# A nanobody against S-adenosyl-L-homocysteine hydrolase

The target, S-adenosyl-L-homocysteine hydrolase from Erythrobacteraceae: MAMLVGAAVPVHAASDYSSAEKLRKLDIMLMVTALRCRHGSQNFQRDYEKFSAAHNVTMQGAAKTLQASYATKAGAKGARRQLDTISVGMANRYGQGHPWLECAELKQVTQNLAADRDSSRLLAAADELLANSRPAKFAMKR

The starting nanobody, numbered sequentially along its chain: QVQLQESGGGLVQAGGSLRLSCAASGNILGFIRIGWYRQAPGKEREFVAAIRILGKTKYADSVKGRFTISRDNAKNTVYLQMNSLKPEDTAVYYCASLTLNYWGQGTQVTVSS

Computed backbone of the complex, before any changes:
């Protein structure tokens, strides 16, 4: 009954990211920052490859969910544009480095995520790693 | 989905020690920045200590030298070792993921004179 409406509740979350979008953004952020960090003592390209292999099914599922969700409203070509928009935005945001994580920290995070097959932990990791800011009253001083 | 559970609070005499624990159900990998906060009756909640994934720490001035925050990644747990406790440390202590605004239920610490 609710599924018959195709209630795109996840796609209607205008003030919130869907789980699939968060997982896609996490993957891209790790890939982009791994490329950024590859020329130093904290290169984690191999760790990103292990992460990608360990969570391949989950990440492919997220990509398919996003494709289908966007295609419902915008057709296949429109869905491609939306996915490209996400990729470009993430590259712009993280291409010069993560705003508050160093390469050493990203390396350890990537190693931990690669070792952990529990996909529910990926969503919490995405929320933490993709956050721009924290409440000013409780923010940790740099 | 992520739940934080504090433990280790209690009644202790001034000068004593307590160790608080913050266990995360299902999320060690999302605790890049986790911290302890406290709220005394009639006061605003205040920062106590925080730790990052590689062990970098920050402390409020009022607890430096007395409190130590640490983490055990294998146990998905963050600790707050509280030494040389004073009556002014009496408060409900909360564990939080600062970025995610996830909070534990709080644990009472009462320091008697």
């Amino acid at each position: 009954m609710a599924m018959l409406v195709g209630a795109a509740v996840p796609v209607h979350a205008a003030s919130d990211y869907s789980s699939a979008e968060k997982l896609r953004k996490l993957d891209i952020m790790l890939m982009v920052t791994a490329l950024r960090c590859r020329h130093g003592s904290q290169n984690f390209q191999r760790d990103y490859e292990k992460f990608s292999a360990a969570h391949n099914v989950t990440m492919q599922g997220a990509a398919k969910t996003l494709q289908a969700s966007y295609a419902t409203k915008a057709g296949a070509k429109g869905a491609r544009r939306q996915l490209d928009t996400i990729s470009v935005g993430m590259a712009n945001r993280y291409g010069q480095g993560h705003p508050w994580l160093e390469c050493a920290e990203l390396k350890q995070v990537t190693q931990n995520l690669a070792a952990d097959r529990d996909s529910s932990r990926l969503l919490a990791a995405a929320d933490e790693l993709l956050a721009n800011s924290r409440p000013a009253k409780f923010a940790m001083k740099r | 989905q992520v739940q934080l559970q504090e433990s280790g609070g209690g009644l202790v005499q001034a000068g004593g020690s307590l160790r608080l624990s913050c266990a995360a159900s299902g999320n060690i990998l999302g605790f890049i920045r986790i911290g302890w906060y406290r709220q005394a009756p009639g006061k605003e909640r205040e920062f106590v200590a925080a730790i990052r994934i590689l062990g970098k720490t920050k402390y409020a001035d009022s607890v430096k030298g007395r409190f130590t925050i640490s983490r055990d990644n294998a146990k998905n747990t963050v600790y707050l070792q509280m030494n040389s406790l004073k009556p002014e440390d009496t408060a409900v202590y909360y564990c939080a993921s600062l970025t995610l605004n996830y909070w534990g239920q709080g644990t009472q610490v009462t320091v008697s004179s």

Every structure and outcome here is a model's prediction, untested by experiment.

## Around target R142 and E128

In our computational screen, the mutant K58E with S97D is predicted to bind far more weakly than the starting design, our first reference. Binder K58 rests against target R142, and S97 grazes target E128. The mutant has no reliable pose. An aspartate near E128 could be repelled, but the two edits can't be separated.

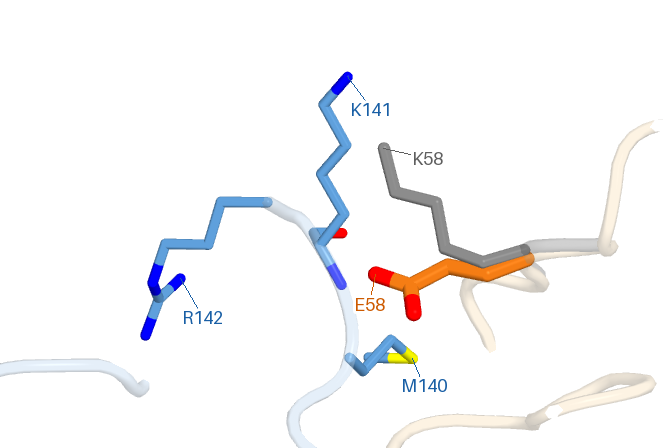
K58E on the earlier pose near target M140, K141 and R142, with the old side chain gray, the new one orange and target residues blue. Here and below, any dashes link polar atoms that lie close in one sampled model; some don't hold up in repeat predictions, and the text doesn't count them.

The way I see the prediction, I32F is a large loss for binding. Binder I32, in CDR1, leans on target E128, and with phenylalanine the model finds no convincing placement. The ring is probably too bulky here.

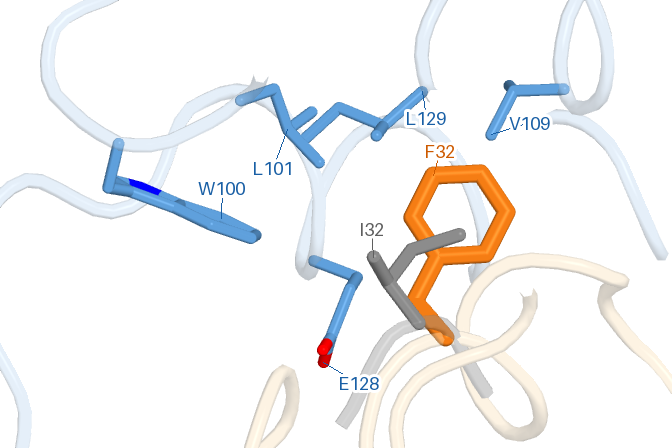
I32F on the earlier pose, among target W100, L101, E128 and L129.

As for G26R, G30V, L100I and Y102E, the binder ends up with much worse predicted binding and no dependable pose. Of these binder positions, only L100 has substantial contacts, with target D127 and E128. A glutamate near those acids might be unwelcome, and replacing glycines could strain CDR1.

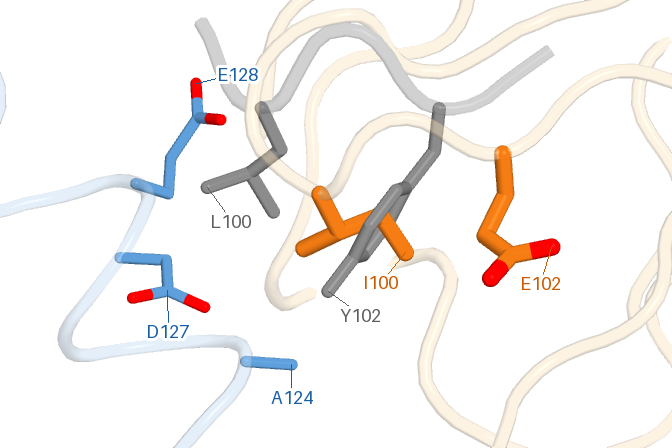
L100I and Y102E beside target A124, D127 and E128.

## CDR2 and the helix at target E105

L54Y leaves the modelled hold on the target far looser than the reference's. Binder L54 lies against target A104, E105 and Q108, along a helix. Tyrosine yields no trustworthy pose, perhaps because a rigid ring can't settle where leucine does.

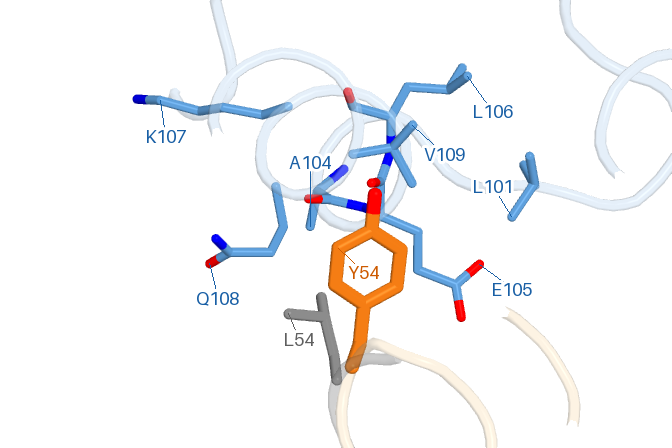
L54Y on the earlier pose, by target A104, E105 and Q108.

Mutant L54H shows a large drop in computed affinity. Histidine is smaller than tyrosine, yet the model again can't place the binder with confidence. That suggests leucine's shape and greasy surface matter on this helix, beyond size alone.

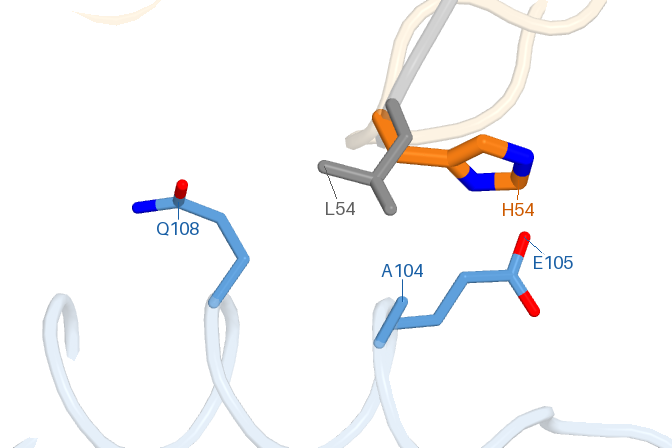
L54H on the earlier pose, by target A104, E105 and Q108.

Together, N27H, L29I, R52Q and L54F are predicted to weaken binding sharply, and no clear pose emerges. Binder R52 forms a salt bridge with target E105, hydrogen-bonds to the backbone of W100 and touches M140. Glutamine lacks its charge and reach, while position 54 gets another ring. Either could be responsible, as could the CDR1 edits.

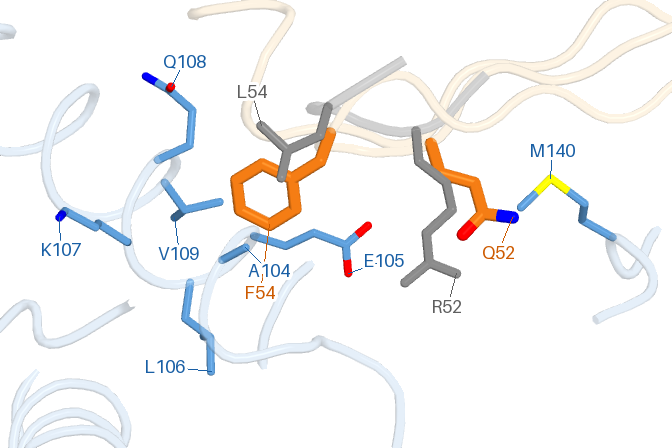
L54F and R52Q on the earlier pose, near target A104, E105, Q108 and M140.

I read R52S as a heavy loss for predicted binding. This mutant isolates the binder's arginine, and without it the pose becomes uncertain. Serine is short and neutral, so it presumably can't link target E105 to the W100 backbone.

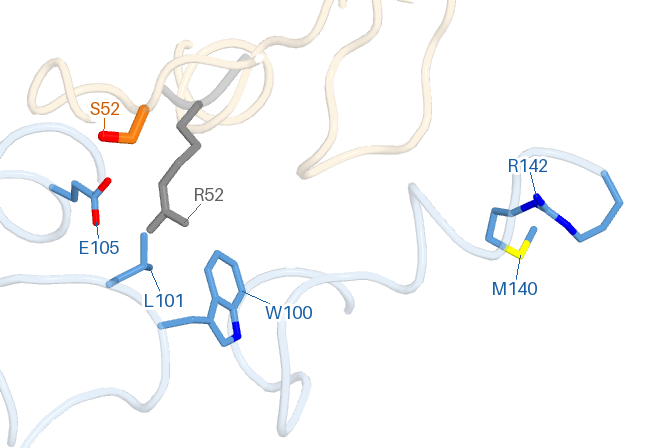
R52S near target W100, E105 and M140.

## CDR1 and the patch around target W100

With I32P, the binder ends up binding far better in the model, and this mutant becomes the reference. Where isoleucine met only target E128, proline nestles against W100, L101, E128 and L129. The pose shifts: binder R33 gives up its contacts with W100 and E128 and is no longer close to the like charge of target R134. Binder L98 takes over those contacts, and F31 settles on E128. Proline's compact ring probably fits where phenylalanine's did not, and may also steady the loop.

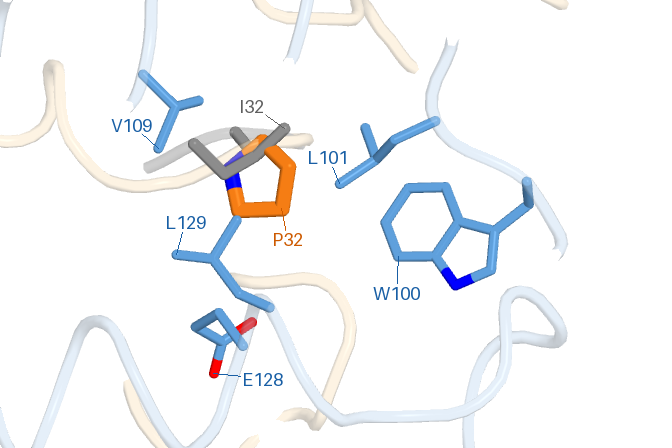
I32P among target W100, L101, E128 and L129.

Combining N27Y, P32I, R52N and L54I leaves the predicted grip much looser, with no credible pose. This mutant undoes the proline and removes the arginine that pairs with target E105. Both mattered when changed alone, so we learn little about binder positions 27 and 54.

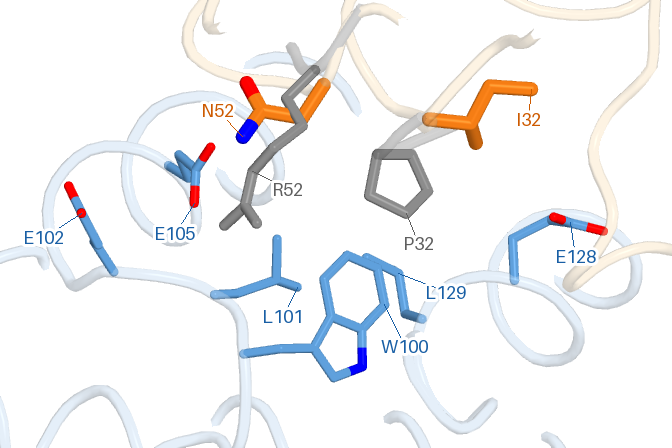
P32I and R52N on the earlier pose, near target W100, L101, E105 and E128.

The mutant carrying L29V, G30L, P32I and L54T shows a steep fall in modelled affinity, and its placement is unresolved. Losing the proline is again a likely cause. Binder G30 also skims target V109, L113, A125 and L129, where leucine may not fit, and the edits at L29 and L54 alter residues that touch target N112 and the E105 helix, respectively.

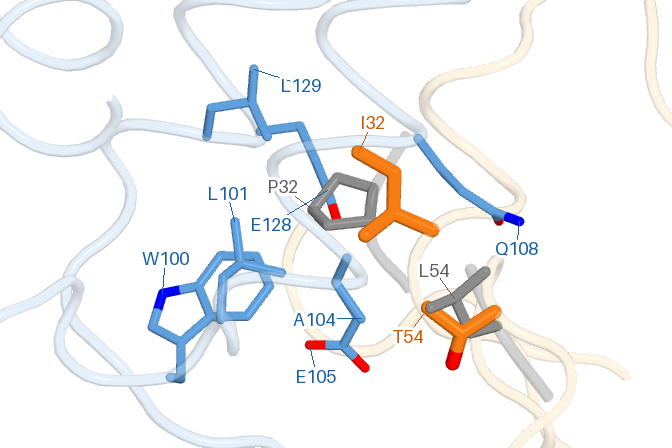
P32I and L54T near target W100, E105, Q108 and E128.

## CDR3 and the rim of the interface

In our screen, S97L with L98P is predicted to weaken binding. In the reference, binder S97 hydrogen-bonds to target E128, while L98 lies on W100 and bonds to E128 through its backbone. L97 makes no lasting contact, and P98 only brushes F138. The pose shifts, and binder T99 loses its backbone bond to E128 too. Binder R33 returns to W100 and forms a salt bridge with E128, apparently without making up the difference. Leucine has no hydroxyl and proline no backbone NH, so both edits plausibly disrupt the bonding around E128.

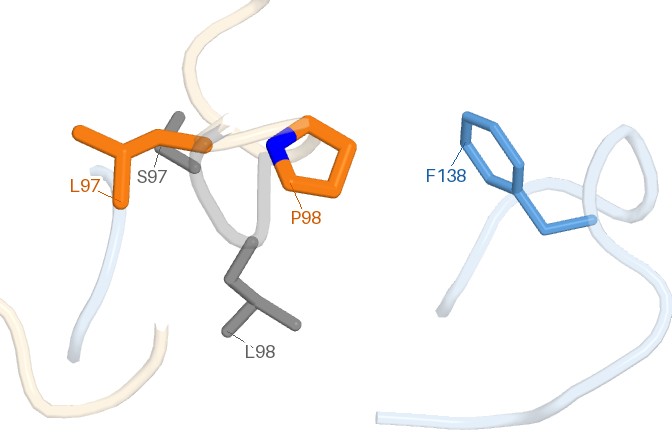
L98P and S97L with target F138, the old binder laid onto the new pose.

To my eye, L29S with N101K is a gain for predicted binding, and both edits enter the reference. Binder S29 keeps leucine's contact and backbone hydrogen bond with target N112. Where N101 hardly reached target D127 and E128, K101 forms a salt bridge with D127, despite the like charge of target K22 nearby. Binder N27 also comes to rest on target R121. The salt bridge is the likeliest explanation, though neither edit is tried alone.

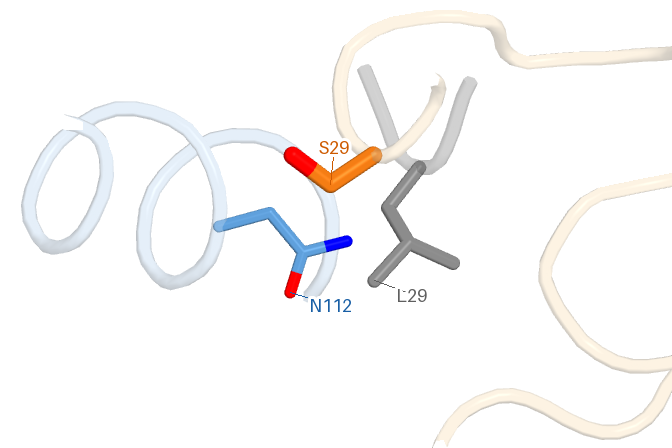
L29S beside target N112.

As for G26Y, S29K, L54T and L100M, the binder is expected to bind far worse. Binder K29 keeps the hold on target N112, Y26 finds no stable partner, and position 100 trades target F138 for P135. T54 still touches A104 and E105 but loses Q108. Elsewhere, binder N27 slips off R121, and S97 and Y102 lose packing against E128. The shorter residue at 54 is a suspect, but the contacts don't single out a cause.

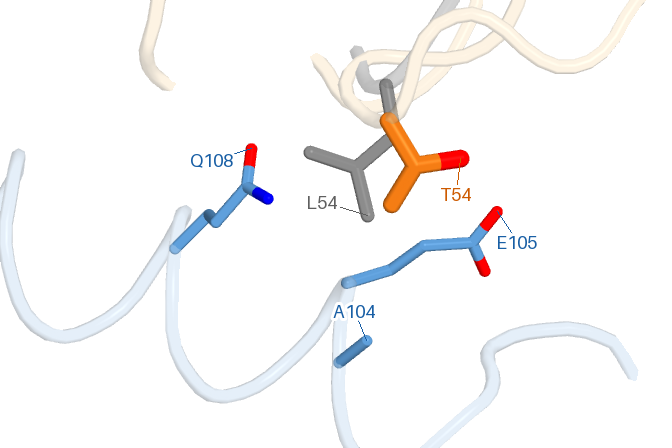
L54T beside target A104, E105 and Q108.

G26Y, S29R, I53L and L100G leave the computed hold about as it was, so the reference stays. Binder Y26 now rests on target R121, and R29 preserves the N112 contacts. L53 keeps Q108 and V109 but lets go of E105, while G100 gives up most of the contact with F138. Gains and losses may cancel. Position 29 bonds through its backbone, which probably explains why such different side chains keep that bond.

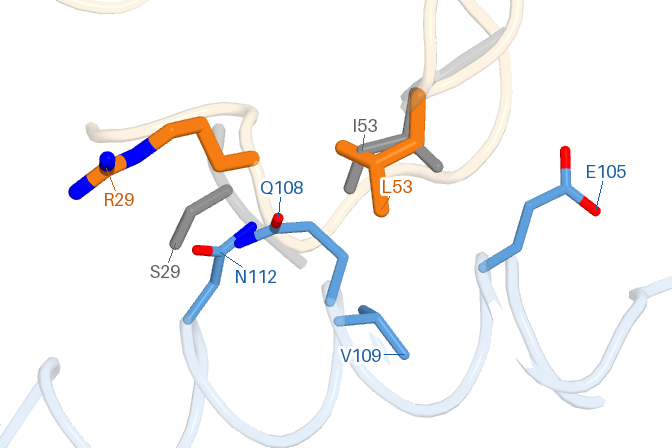
I53L and S29R beside target E105, Q108, V109 and N112.

The mutant with R33E, K58F, L98H and T99S shows a gain in predicted affinity and becomes the reference. Binder R33 had only grazed target P135, whereas E33 forms a salt bridge with R134. H98 keeps leucine's contacts with W100 and E128, reaches S133 and R134, and hydrogen-bonds to the backbone of N132. S99 retains threonine's bonds to E128 and also touches D127. Position 58 goes from no regular contact to a glancing one with R134.

Elsewhere, binder F47 settles against target R134 and F138, and N27 bonds to D116, though S97 loses some packing on E128. Better complementarity with the R134 loop seems to explain the gain, but no single edit can take the credit.

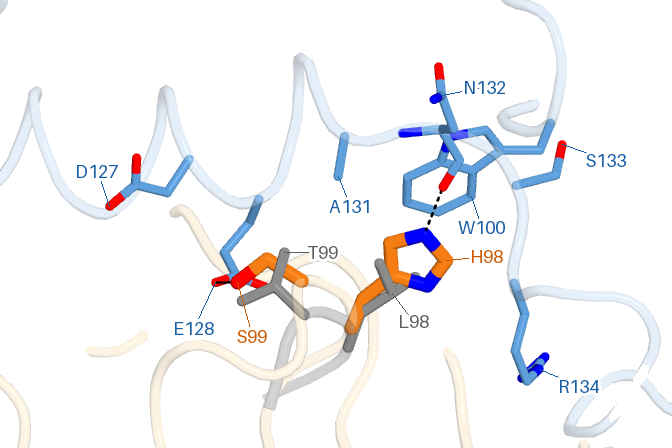
L98H and T99S among target W100, D127, E128, N132 and R134.

## What the target wants

The best design carries L29S, I32P, R33E, K58F, L98H, T99S and N101K. It has a confidently modelled interface and is predicted to bind far better than the start.

Its sequence: QVQLQESGGGLVQAGGSLRLSCAASGNISGFPEIGWYRQAPGKEREFVAAIRILGKTFYADSVKGRFTISRDNAKNTVYLQMNSLKPEDTAVYYCASHSLKYWGQGTQVTVSS

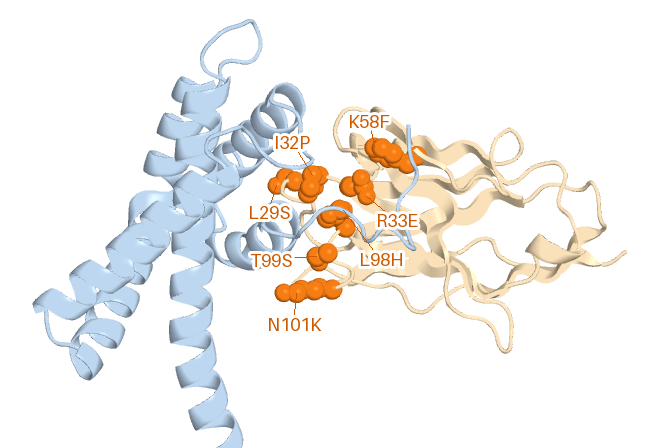
The final complex, with the target pale blue, the binder pale orange and side chains that differ from the start as orange spheres.

The predictions favor a compact proline at binder position 32, against target W100, L101, E128 and L129. In CDR2, they favor arginine at 52 for target E105 and the W100 backbone, and leucine at 54 along the helix. These preferences have the firmest support, since each position was edited alone.

Combined edits suggest keeping hydrogen-bond donors around target E128: small hydroxyl side chains at binder 97 and 99, and a free backbone NH at 98, where histidine also reaches the neighboring loop. They also point to complementary charges, with lysine at binder 101 for target D127 and glutamate at 33 for target R134. Binder position 29 appears tolerant.

The models argue against a bulky aromatic at 32, rings at 54 and short, neutral replacements for R52. More tentatively, avoid proline at 98, threonine at 54 and new acids facing target D127 and E128.